# An antibody Fv against Bacillus subtilis YozK

The target is YozK, a DNA repair protein homolog from Bacillus subtilis.

Target sequence: MTDYSQFPRENILCVDMKSFYASVSAVAMGLNPLTCYLAVVGNTDRQGSVVLAASPALKKDFGIKTGSRLFEIPEDPRIYIVNPQMKLFIRVSTEITKLFYRFVPEKCVHTYSID

Starting Fv: VH: QVQLQESGPGLVKPSETLSLTCTVSGFSVSLAYWHWVRQAPGKGLEWLGVIDKKGSTTYNTPFTSRLTISVDTSKNQFSLKLSSVTAADTAVYYCARDFFRVIDHWGQGTLVTVSS VL: EIVLTQSPDFQSVTPKEKVTITCRASQSVDVLLHWYQQKPDQSPKLLIKHANQLQSGIPSRFSGSGSGTDFTLTINSLEAEDAATYYCQQGFSLPVTFGQGTKLEIK

Predicted starting complex, target first:
Amino acid sequence: MTDYSQFPRENILCVDMKSFYASVSAVAMGLNPLTCYLAVVGNTDRQGSVVLAASPALKKDFGIKTGSRLFEIPEDPRIYIVNPQMKLFIRVSTEITKLFYRFVPEKCVHTYSID
Amino acid sequence: QVQLQESGPGLVKPSETLSLTCTVSGFSVSLAYWHWVRQAPGKGLEWLGVIDKKGSTTYNTPFTSRLTISVDTSKNQFSLKLSSVTAADTAVYYCARDFFRVIDHWGQGTLVTVSS
Amino acid sequence: EIVLTQSPDFQSVTPKEKVTITCRASQSVDVLLHWYQQKPDQSPKLLIKHANQLQSGIPSRFSGSGSGTDFTLTINSLEAEDAATYYCQQGFSLPVTFGQGTKLEIK
């Protein structure tokens, strides 16, 4: 039995879905979501298009994050640019939410957009 | 939106130089890699070469002695010259955009016939 | 250079059936395998990039799978307008190479 006296008294589990869409895309491609360089961009024909999601490694090593512009992404052959797969994103988000309901009452689950 | 259009003579005599231009609209040539690909009548796709953002080129091996690809940023164009042509060079020629290792836009193609 | 071999070379199919086209690379291309559709007298059109990433504007009946050396393009419930020649293409290394093509026609 884990000693919980060291934790906050509140029973709140906050799951940060940063890079979620990039991670889902990476896994769908068979890439490691933690180490690959991947950006999700809706329109690659517009230089000012917004990066909708970036993999953790892309953010760490290249400074590209949600809200970056397409023209800010350096030309590096390791970087993948993919379109949003909204049906896939919705399906995976739903399954993750169902998983959380196994551990907490439905009224205690909130989905936040940090951005 | 991004559009590519090939232009140039449709008929070239044997031993002469085939010269084509790809005009790009809706996107700057300086922001992508640019390919030339051809297709002989009834045949598959044959890659000719690519030019990168810095003007460096790579050509498919059979064409290294005859092929020149260049870019003109002031006109937003890139070009192909293929010297010493024969009937075997008769094909539809396509220009194409390579953006982050994906060839995602193609011109409509232009037929070049090599005949006397 | 990396050789891409498609199978079959030709297929005649009934509308609404499932169609599967394969592409085998002579060495690994990781996920840098792309699929194109070419209708008569038209330029190639990108369908699938990075093995299984559907290009914007392409109907969801098209899908791709695979990595490394073995790749598949699937058309789930064929439509009449899908009659075309299909090419795989690797972007892993220069020279860029294409499969020999798979011609698909409607019975």
């Amino acid at each position: 039995m884990t000693d919980y006296s060291q934790f906050p008294r509140e029973n709140i589990l906050c799951v940060d879905m940063k890079s979620f869409y990039a991670s889902v895309s990476a896994v769908a491609m068979g890439l490691n979501p933690l180490t690959c360089y991947l950006a999700v961009v809706g329109n690659t024909d517009r230089q000012g298009s917004v990066v909708l999601a970036a993999s953790p490694a892309l953010k760490k090593d290249f400074g590209i994050k949600t809200g970056s512009r397409l023209f800010e992404i350096p030309e590096d052959p390791r970087i993948y640019i993919v379109n949003p797969q909204m049906k896939l994103f919705i399906r995976v988000s739903t399954e993750i939410t169902k998983l959380f309901y196994r551990f907490v009452p439905e009224k205690c689950v909130h989905t936040y957009s940090i951005d | 939106q991004v559009q590519l259009q090939e232009s140039g003579p449709g008929l070239v005599k044997p031993s002469e130089t085939l010269s084509l231009t790809c005009t790009v609209s809706g996107f700057s040539v300086s922001l992508a890699y640019w390919h030339w690909v051809r297709q002989a009548p009834g045949k598959g796709l044959e890659w000719l070469g690519v030019i990168d953002k810095k003007g460096s080129t790579t050509y498919n091996t059979p064409f290294t002695s005859r092929l020149t690809i260049s870019v003109d940023t002031s006109k937003n164009q890139f070009s192909l010259k293929l010297s010493s042509v024969t009937a075997a060079d008769t094909a539809v020629y396509y220009c194409a955009r390579d953006f982050f290792r994906v060839i995602d836009h193609w011109g409509q193609g232009t037929l070049v016939t090599v005949s006397s | 250079e990396i050789v891409l071999t498609q199978s079959p070379d030709f297929q005649s199919v009934t509308p609404k059936e499932k169609v599967t086209i394969t592409c085998r690379a002579s060495q690994s291309v990781d996920v840098l395998l792309h699929w194109y559709q070419q209708k008569p007298d038209q330029s190639p059109k990108l369908l699938i990039k990075h093995a299984n990433q559907l290009q914007s504007g392409i109907p969801s009946r098209f899908s791709g799978s695979g990595s490394g050396t073995d790749f598949t393009l699937t058309i789930n419930s064929l439509e009449a307008e899908d009659a075309a020649t299909y090419y795989c293409q690797q972007g892993f290394s220069l020279p860029v190479t294409f499969g020999q093509g798979t011609k698909l026609e409607i019975k």

The site is mostly loop. The heavy chain meets T44, D45, Q47 and the stretch from L70 to I81, while the light chain covers helix residues A28 and M29 and the segment from Y80 to N83. Binder residues carry the prefix H: or L:, target residues carry none, and numbering is sequential along each chain. All structures and binding outcomes here are computed predictions, not measurements.

Each variant is made from, and compared with, the current lead, initially the starting Fv.

## The M29 patch and the loop around E75

L:V31I lengthens a CDR-L1 valine that rests on M29 and Y80. Introducing it raises the predicted affinity, and the variant becomes the current lead. Isoleucine keeps both partners and also touches target L31. Its extra carbon probably fills this hydrophobic patch more snugly.

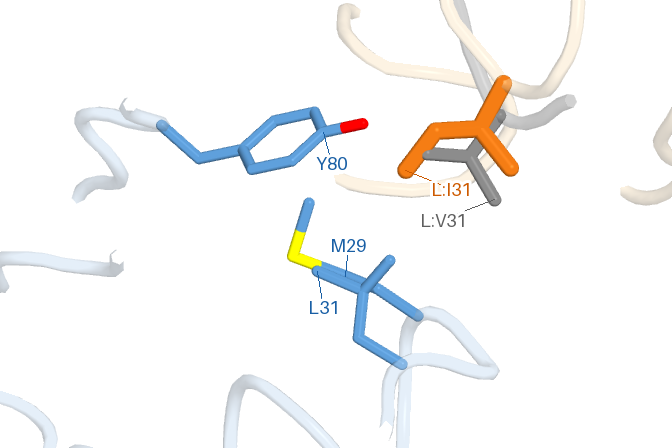
L:V31I beside target M29, L31 and Y80, with the old side chain gray, the new one orange and target residues blue. In every panel, a dashed line is a polar contact in that particular model; some don't hold up in repeat predictions, and the text doesn't count them.

H:Y33S and H:F100Y alter a tyrosine that hydrogen-bonds to E75 and a phenylalanine lying against I73, I79 and I81. Should both be made, predicted recognition will probably deteriorate, so the lead stands. Serine scarcely reaches E75, and the H:K53 salt bridge to it disappears. The new tyrosine bonds to the L70 and I73 backbone but leaves I79. Either substitution could be responsible.

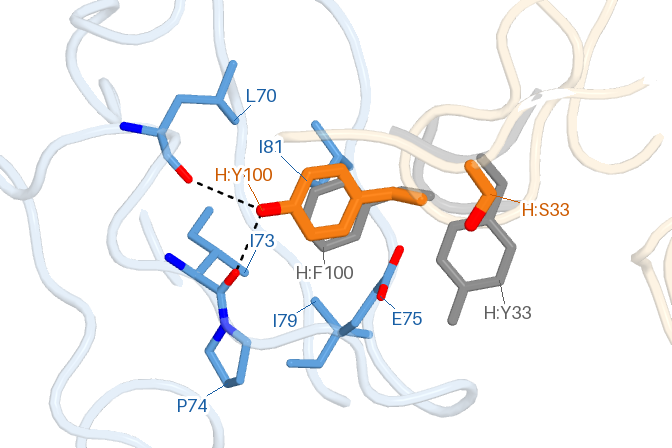
H:F100Y and H:Y33S with target L70, I73, P74, E75, I79 and I81.

H:R101F replaces a CDR-H3 arginine that leans on P77 and bonds to its backbone. The variant shows greatly reduced predicted binding and is dropped. Its placement on the target is unreliable, so one can only suggest that a rigid, uncharged ring suits this loop poorly.

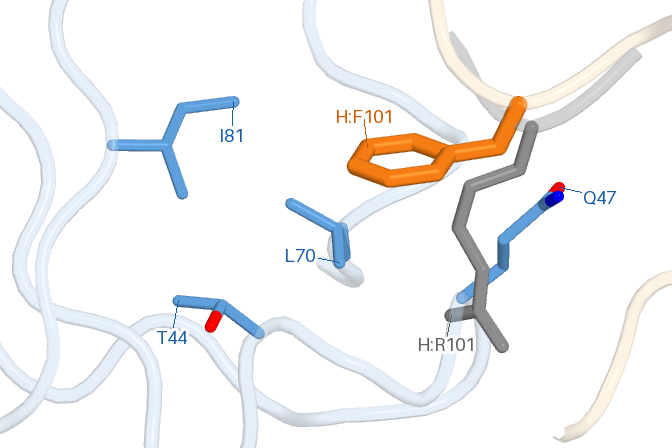
H:R101F, with the old binder laid onto the new pose, and target T44, Q47, L70 and I81.

H:L31G removes a leucine touching Q47, while L:I31V shortens the isoleucine on target M29, L31 and Y80. Introducing the pair probably lowers the modelled affinity, and neither is kept. Glycine makes no lasting contact, whereas valine here reaches the same residues as isoleucine. The earlier advantage of isoleucine may therefore lie in closeness of fit, and the effect of glycine cannot be separated out.

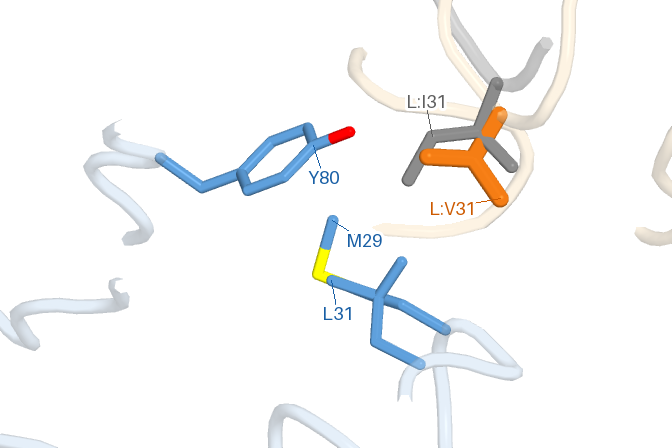
L:I31V with target M29, L31 and Y80.

## The light chain along the helix and strand

L:N52M replaces a CDR-L2 asparagine that hydrogen-bonds to the A28 backbone. With this substitution, recognition is expected to continue essentially unaltered, and asparagine stays. Methionine lies against A28 and M29, while L:Q53 loses touch with M29. The new packing seems merely to offset what is given up.

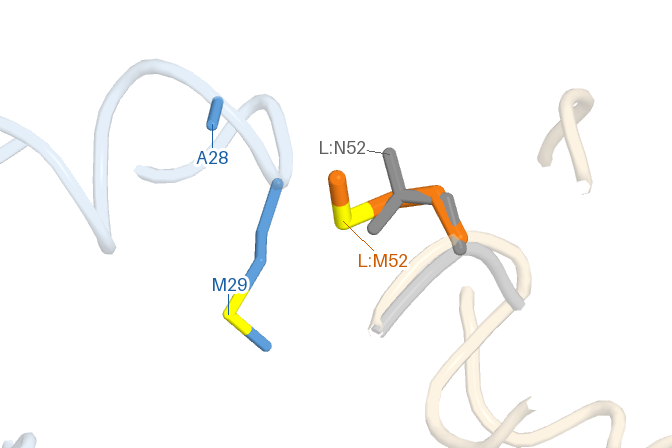
L:N52M with target A28 and M29.

L:D30G removes an aspartate that has no consistent target partner. The variant shows about the same computed binding and is set aside. Glycine likewise has no partner. Elsewhere, light-chain gains at Y80 and Q85 may balance heavy-chain losses at E75.

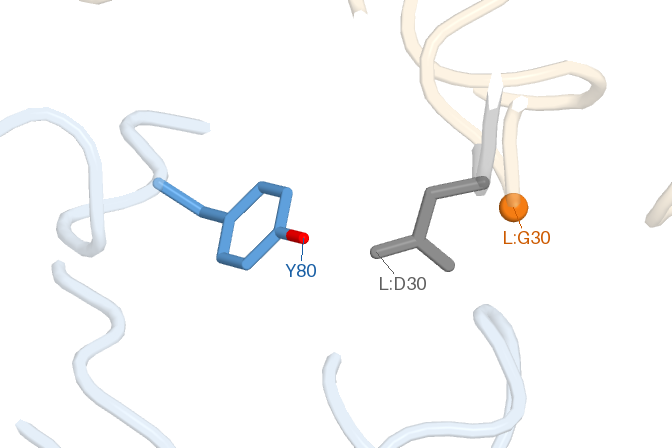
L:D30G with target Y80.

L:Q53L exchanges a glutamine resting on M29 and V82 for a nonpolar residue of similar size. Introducing it keeps the predicted affinity about level, and the lead is unchanged. Leucine touches the same residues, suggesting that hydrophobicity alone adds little here.

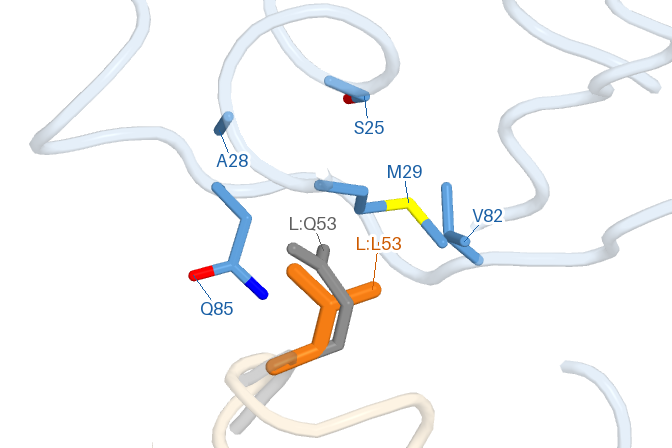
L:Q53L with target S25, A28, M29, V82 and Q85.

L:Q53W puts a large aromatic ring in place of that same glutamine on M29 and V82. Should it be made, recognition is predicted to improve, and this variant becomes the current lead. Tryptophan retains those contacts, extends to S25, Q85 and L88, and hydrogen-bonds to the backbone and side chain of N83. The backbones of L:L54 and H:S28 also gain bonds to N83 and Q47, respectively. The indole probably helps by spanning helix, strand and loop while offering a hydrogen-bond donor.

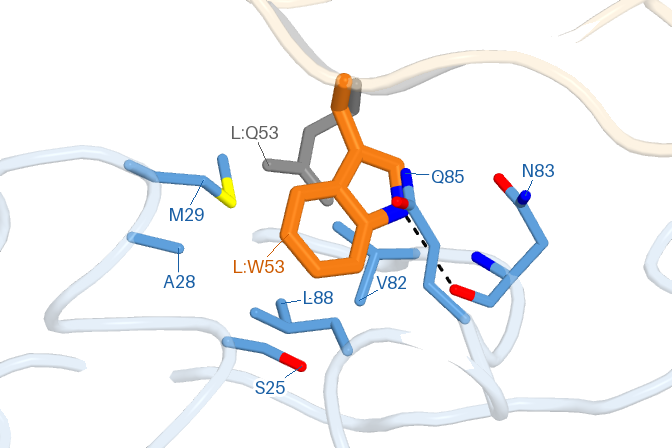
L:Q53W with target S25, M29, V82, N83, Q85 and L88.

H:Y33S shrinks the tyrosine lying on E75, and L:W53Q withdraws the tryptophan from its patch around M29 and N83. The double variant shows far weaker predicted binding and is discarded. Glutamine reaches only M29 and V82, serine hardly grazes E75, and H:R97 and H:R101 lose their bonds to the target backbone. Losing tryptophan likely explains part of the decline, though serine may add to it.

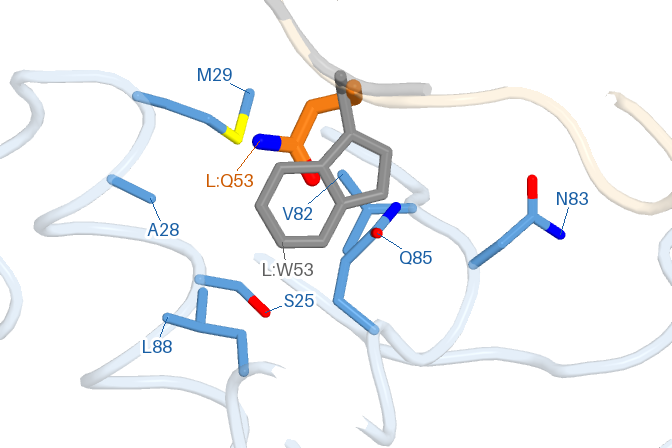
L:W53Q with target S25, M29, V82, N83, Q85 and L88.

## Around D45 and N83

H:R97Y replaces an arginine that forms a salt bridge with D45 and bonds to the T44 backbone. Introducing it sharply lowers the predicted affinity, so arginine remains. Tyrosine preserves the backbone bond but cannot pair with the charge of D45, and nearby contacts rearrange. The lost salt bridge is the likeliest cause.

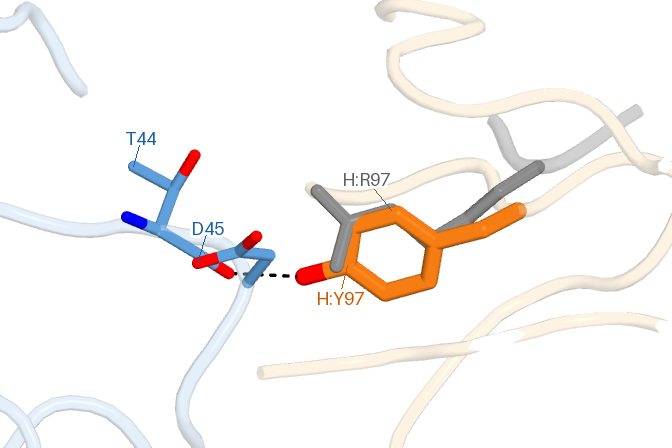
H:R97Y with target T44 and D45.

L:W53A trims the tryptophan that covers S25, M29, V82, Q85 and L88 and bonds to N83. Should it be made, modelled recognition will deteriorate severely, and the lead keeps tryptophan. No dependable arrangement of the complex emerges. A methyl group is presumably too small to cover this surface.

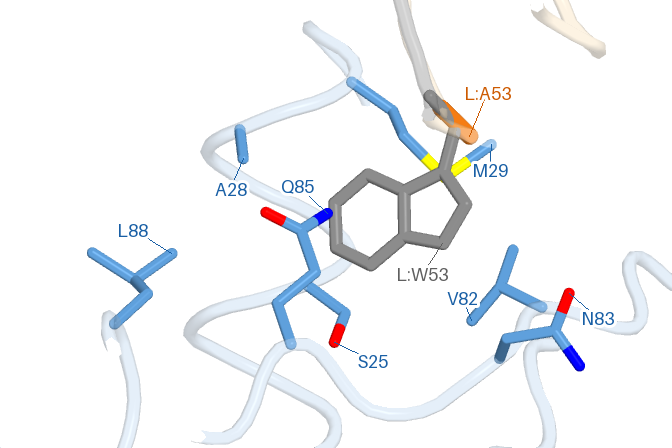
L:W53A with target S25, M29, V82, N83, Q85 and L88.

H:G26K adds a lysine where glycine just brushes D45, and H:R101V replaces the arginine on P77. This variant shows much poorer computed binding and is not retained. Its position on the target is too uncertain for contacts to explain the result. The decline echoes H:R101F, but the lysine could also contribute.

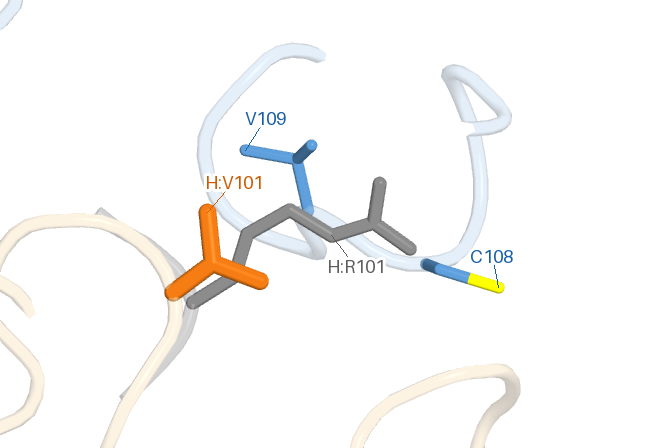
H:R101V, with the old binder laid onto the new pose, and target C108 and V109.

## CDR-L3 and the surfaces at P77, Y80 and Q47

L:G91L adds a side chain at a CDR-L3 position with no persistent target contact. Introducing it raises the predicted affinity, making this the current lead. Leucine has no persistent contact either, so the interface does not explain the gain. It might steady neighbouring loops within the Fv.

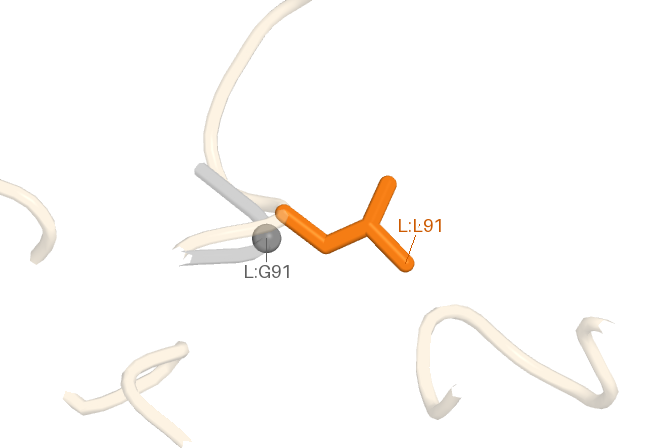
L:G91L, with no target residue close enough to draw.

L:L32R replaces a leucine that only skims Y80. With it, recognition is expected to continue much as before, and the lead stays. Arginine settles against Y80 and bonds to the P77 backbone. The cost of ordering and desolvating it may cancel these gains.

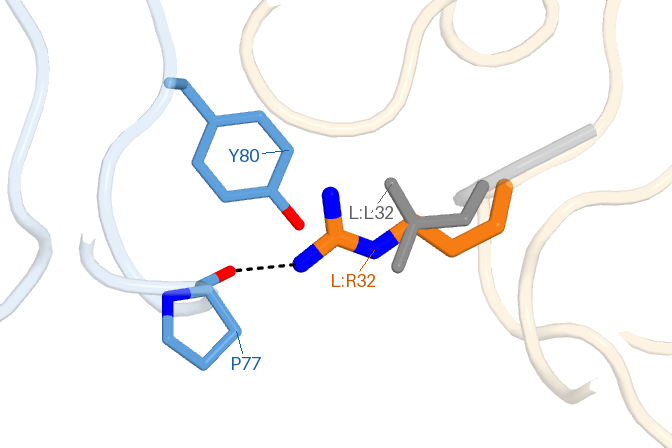
L:L32R with target P77 and Y80.

L:L32R, at the edge of Y80, is next paired with L:S93T, whose serine has no regular target partner. The variant shows essentially unchanged predicted binding and is not carried forward. Arginine repeats its contacts with P77 and Y80, while threonine finds no partner and appears to add little.

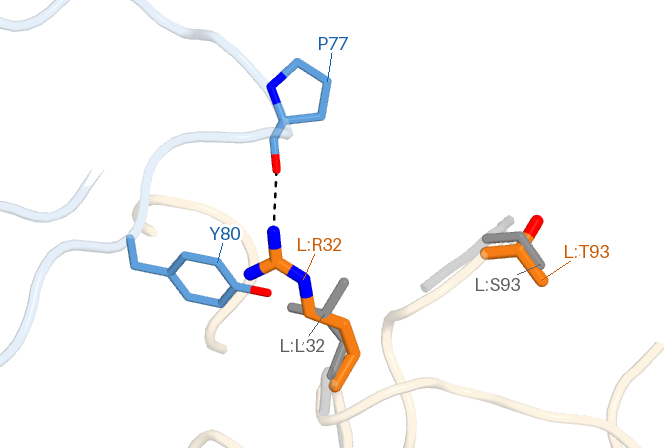
L:L32R and L:S93T with target P77 and Y80.

H:R101N puts a short, neutral amide in place of the arginine resting on P77. Introducing it lowers the predicted affinity, and arginine is retained. Asparagine bonds to the P77 backbone but gives up the packing, and contacts elsewhere with T44, Q47 and E75 lapse. Together with the phenylalanine and valine variants, this suggests a need for arginine's reach, or for its charge near the acidic E75 and D76.

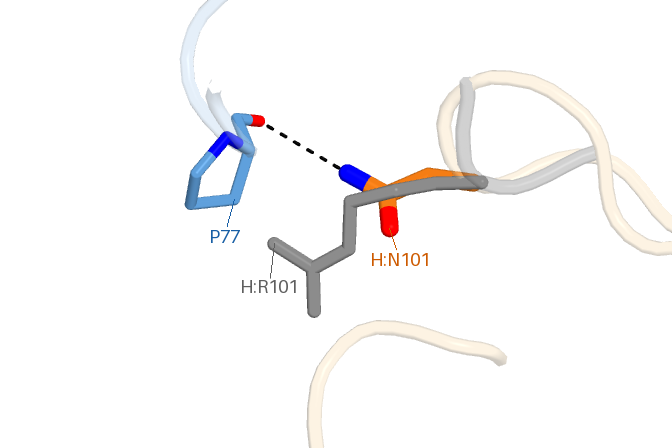
H:R101N with target P77.

H:L31D changes the leucine on Q47, and L:L32R again changes the leucine skimming Y80. Should both be made, predicted recognition will improve slightly, and the variant becomes the current lead. Aspartate still touches Q47 and arginine engages P77 and Y80, although the H:S28 bond to Q47 is lost. Since L:L32R alone makes little difference, the small gain may come from aspartate or from the combination; the contacts do not settle which.

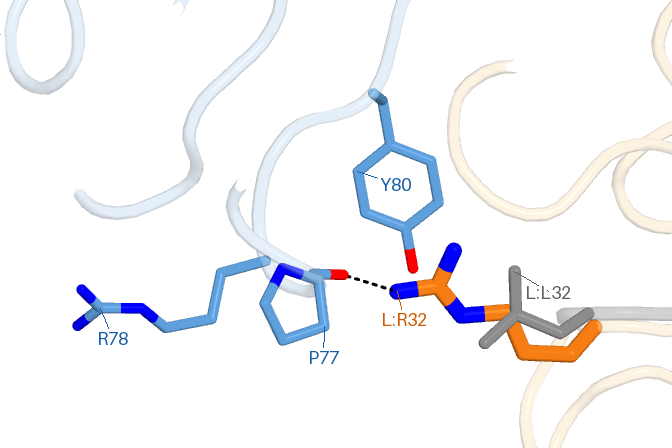
L:L32R with target P77, R78 and Y80.

## What YozK asks of a binder

This last lead is the best design overall, with far better predicted binding than the start. It carries H:L31D, L:V31I, L:L32R, L:Q53W and L:G91L.

Final Fv: VH: QVQLQESGPGLVKPSETLSLTCTVSGFSVSDAYWHWVRQAPGKGLEWLGVIDKKGSTTYNTPFTSRLTISVDTSKNQFSLKLSSVTAADTAVYYCARDFFRVIDHWGQGTLVTVSS VL: EIVLTQSPDFQSVTPKEKVTITCRASQSVDIRLHWYQQKPDQSPKLLIKHANWLQSGIPSRFSGSGSGTDFTLTINSLEAEDAATYYCQQLFSLPVTFGQGTKLEIK

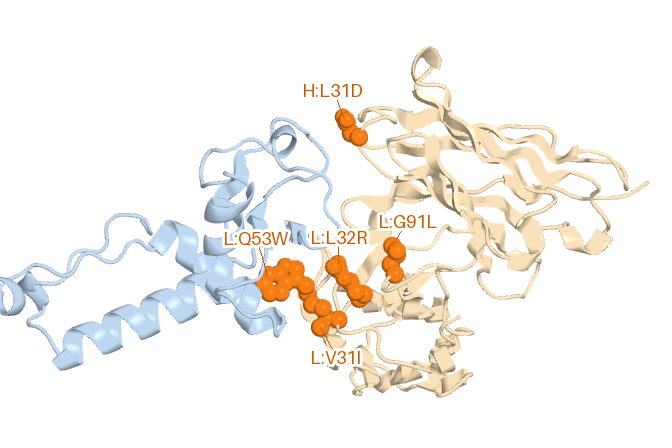
The whole final complex, with the target pale blue, the binder pale orange and side chains that differ from the start as orange spheres.

On the light chain, the predictions favor broad coverage of the surface around M29. Tryptophan at L:53 reaches from S25 to L88 and bonds to N83, where glutamine and leucine do less and alanine fares very poorly. Isoleucine is preferred to valine at L:31, and leucine to glycine at L:91, apparently for indirect reasons.

On the heavy chain, they favor arginine at H:97 opposite D45 and at H:101 against P77. More tentatively, they support keeping H:Y33 and H:K53 at E75 and H:F100 among the target's isoleucines, and pairing H:D31 with L:R32.

The changes to avoid are replacing either of those heavy-chain arginines and shrinking the tryptophan. An added hydrogen bond or a more hydrophobic side chain does not by itself ensure stronger predicted binding.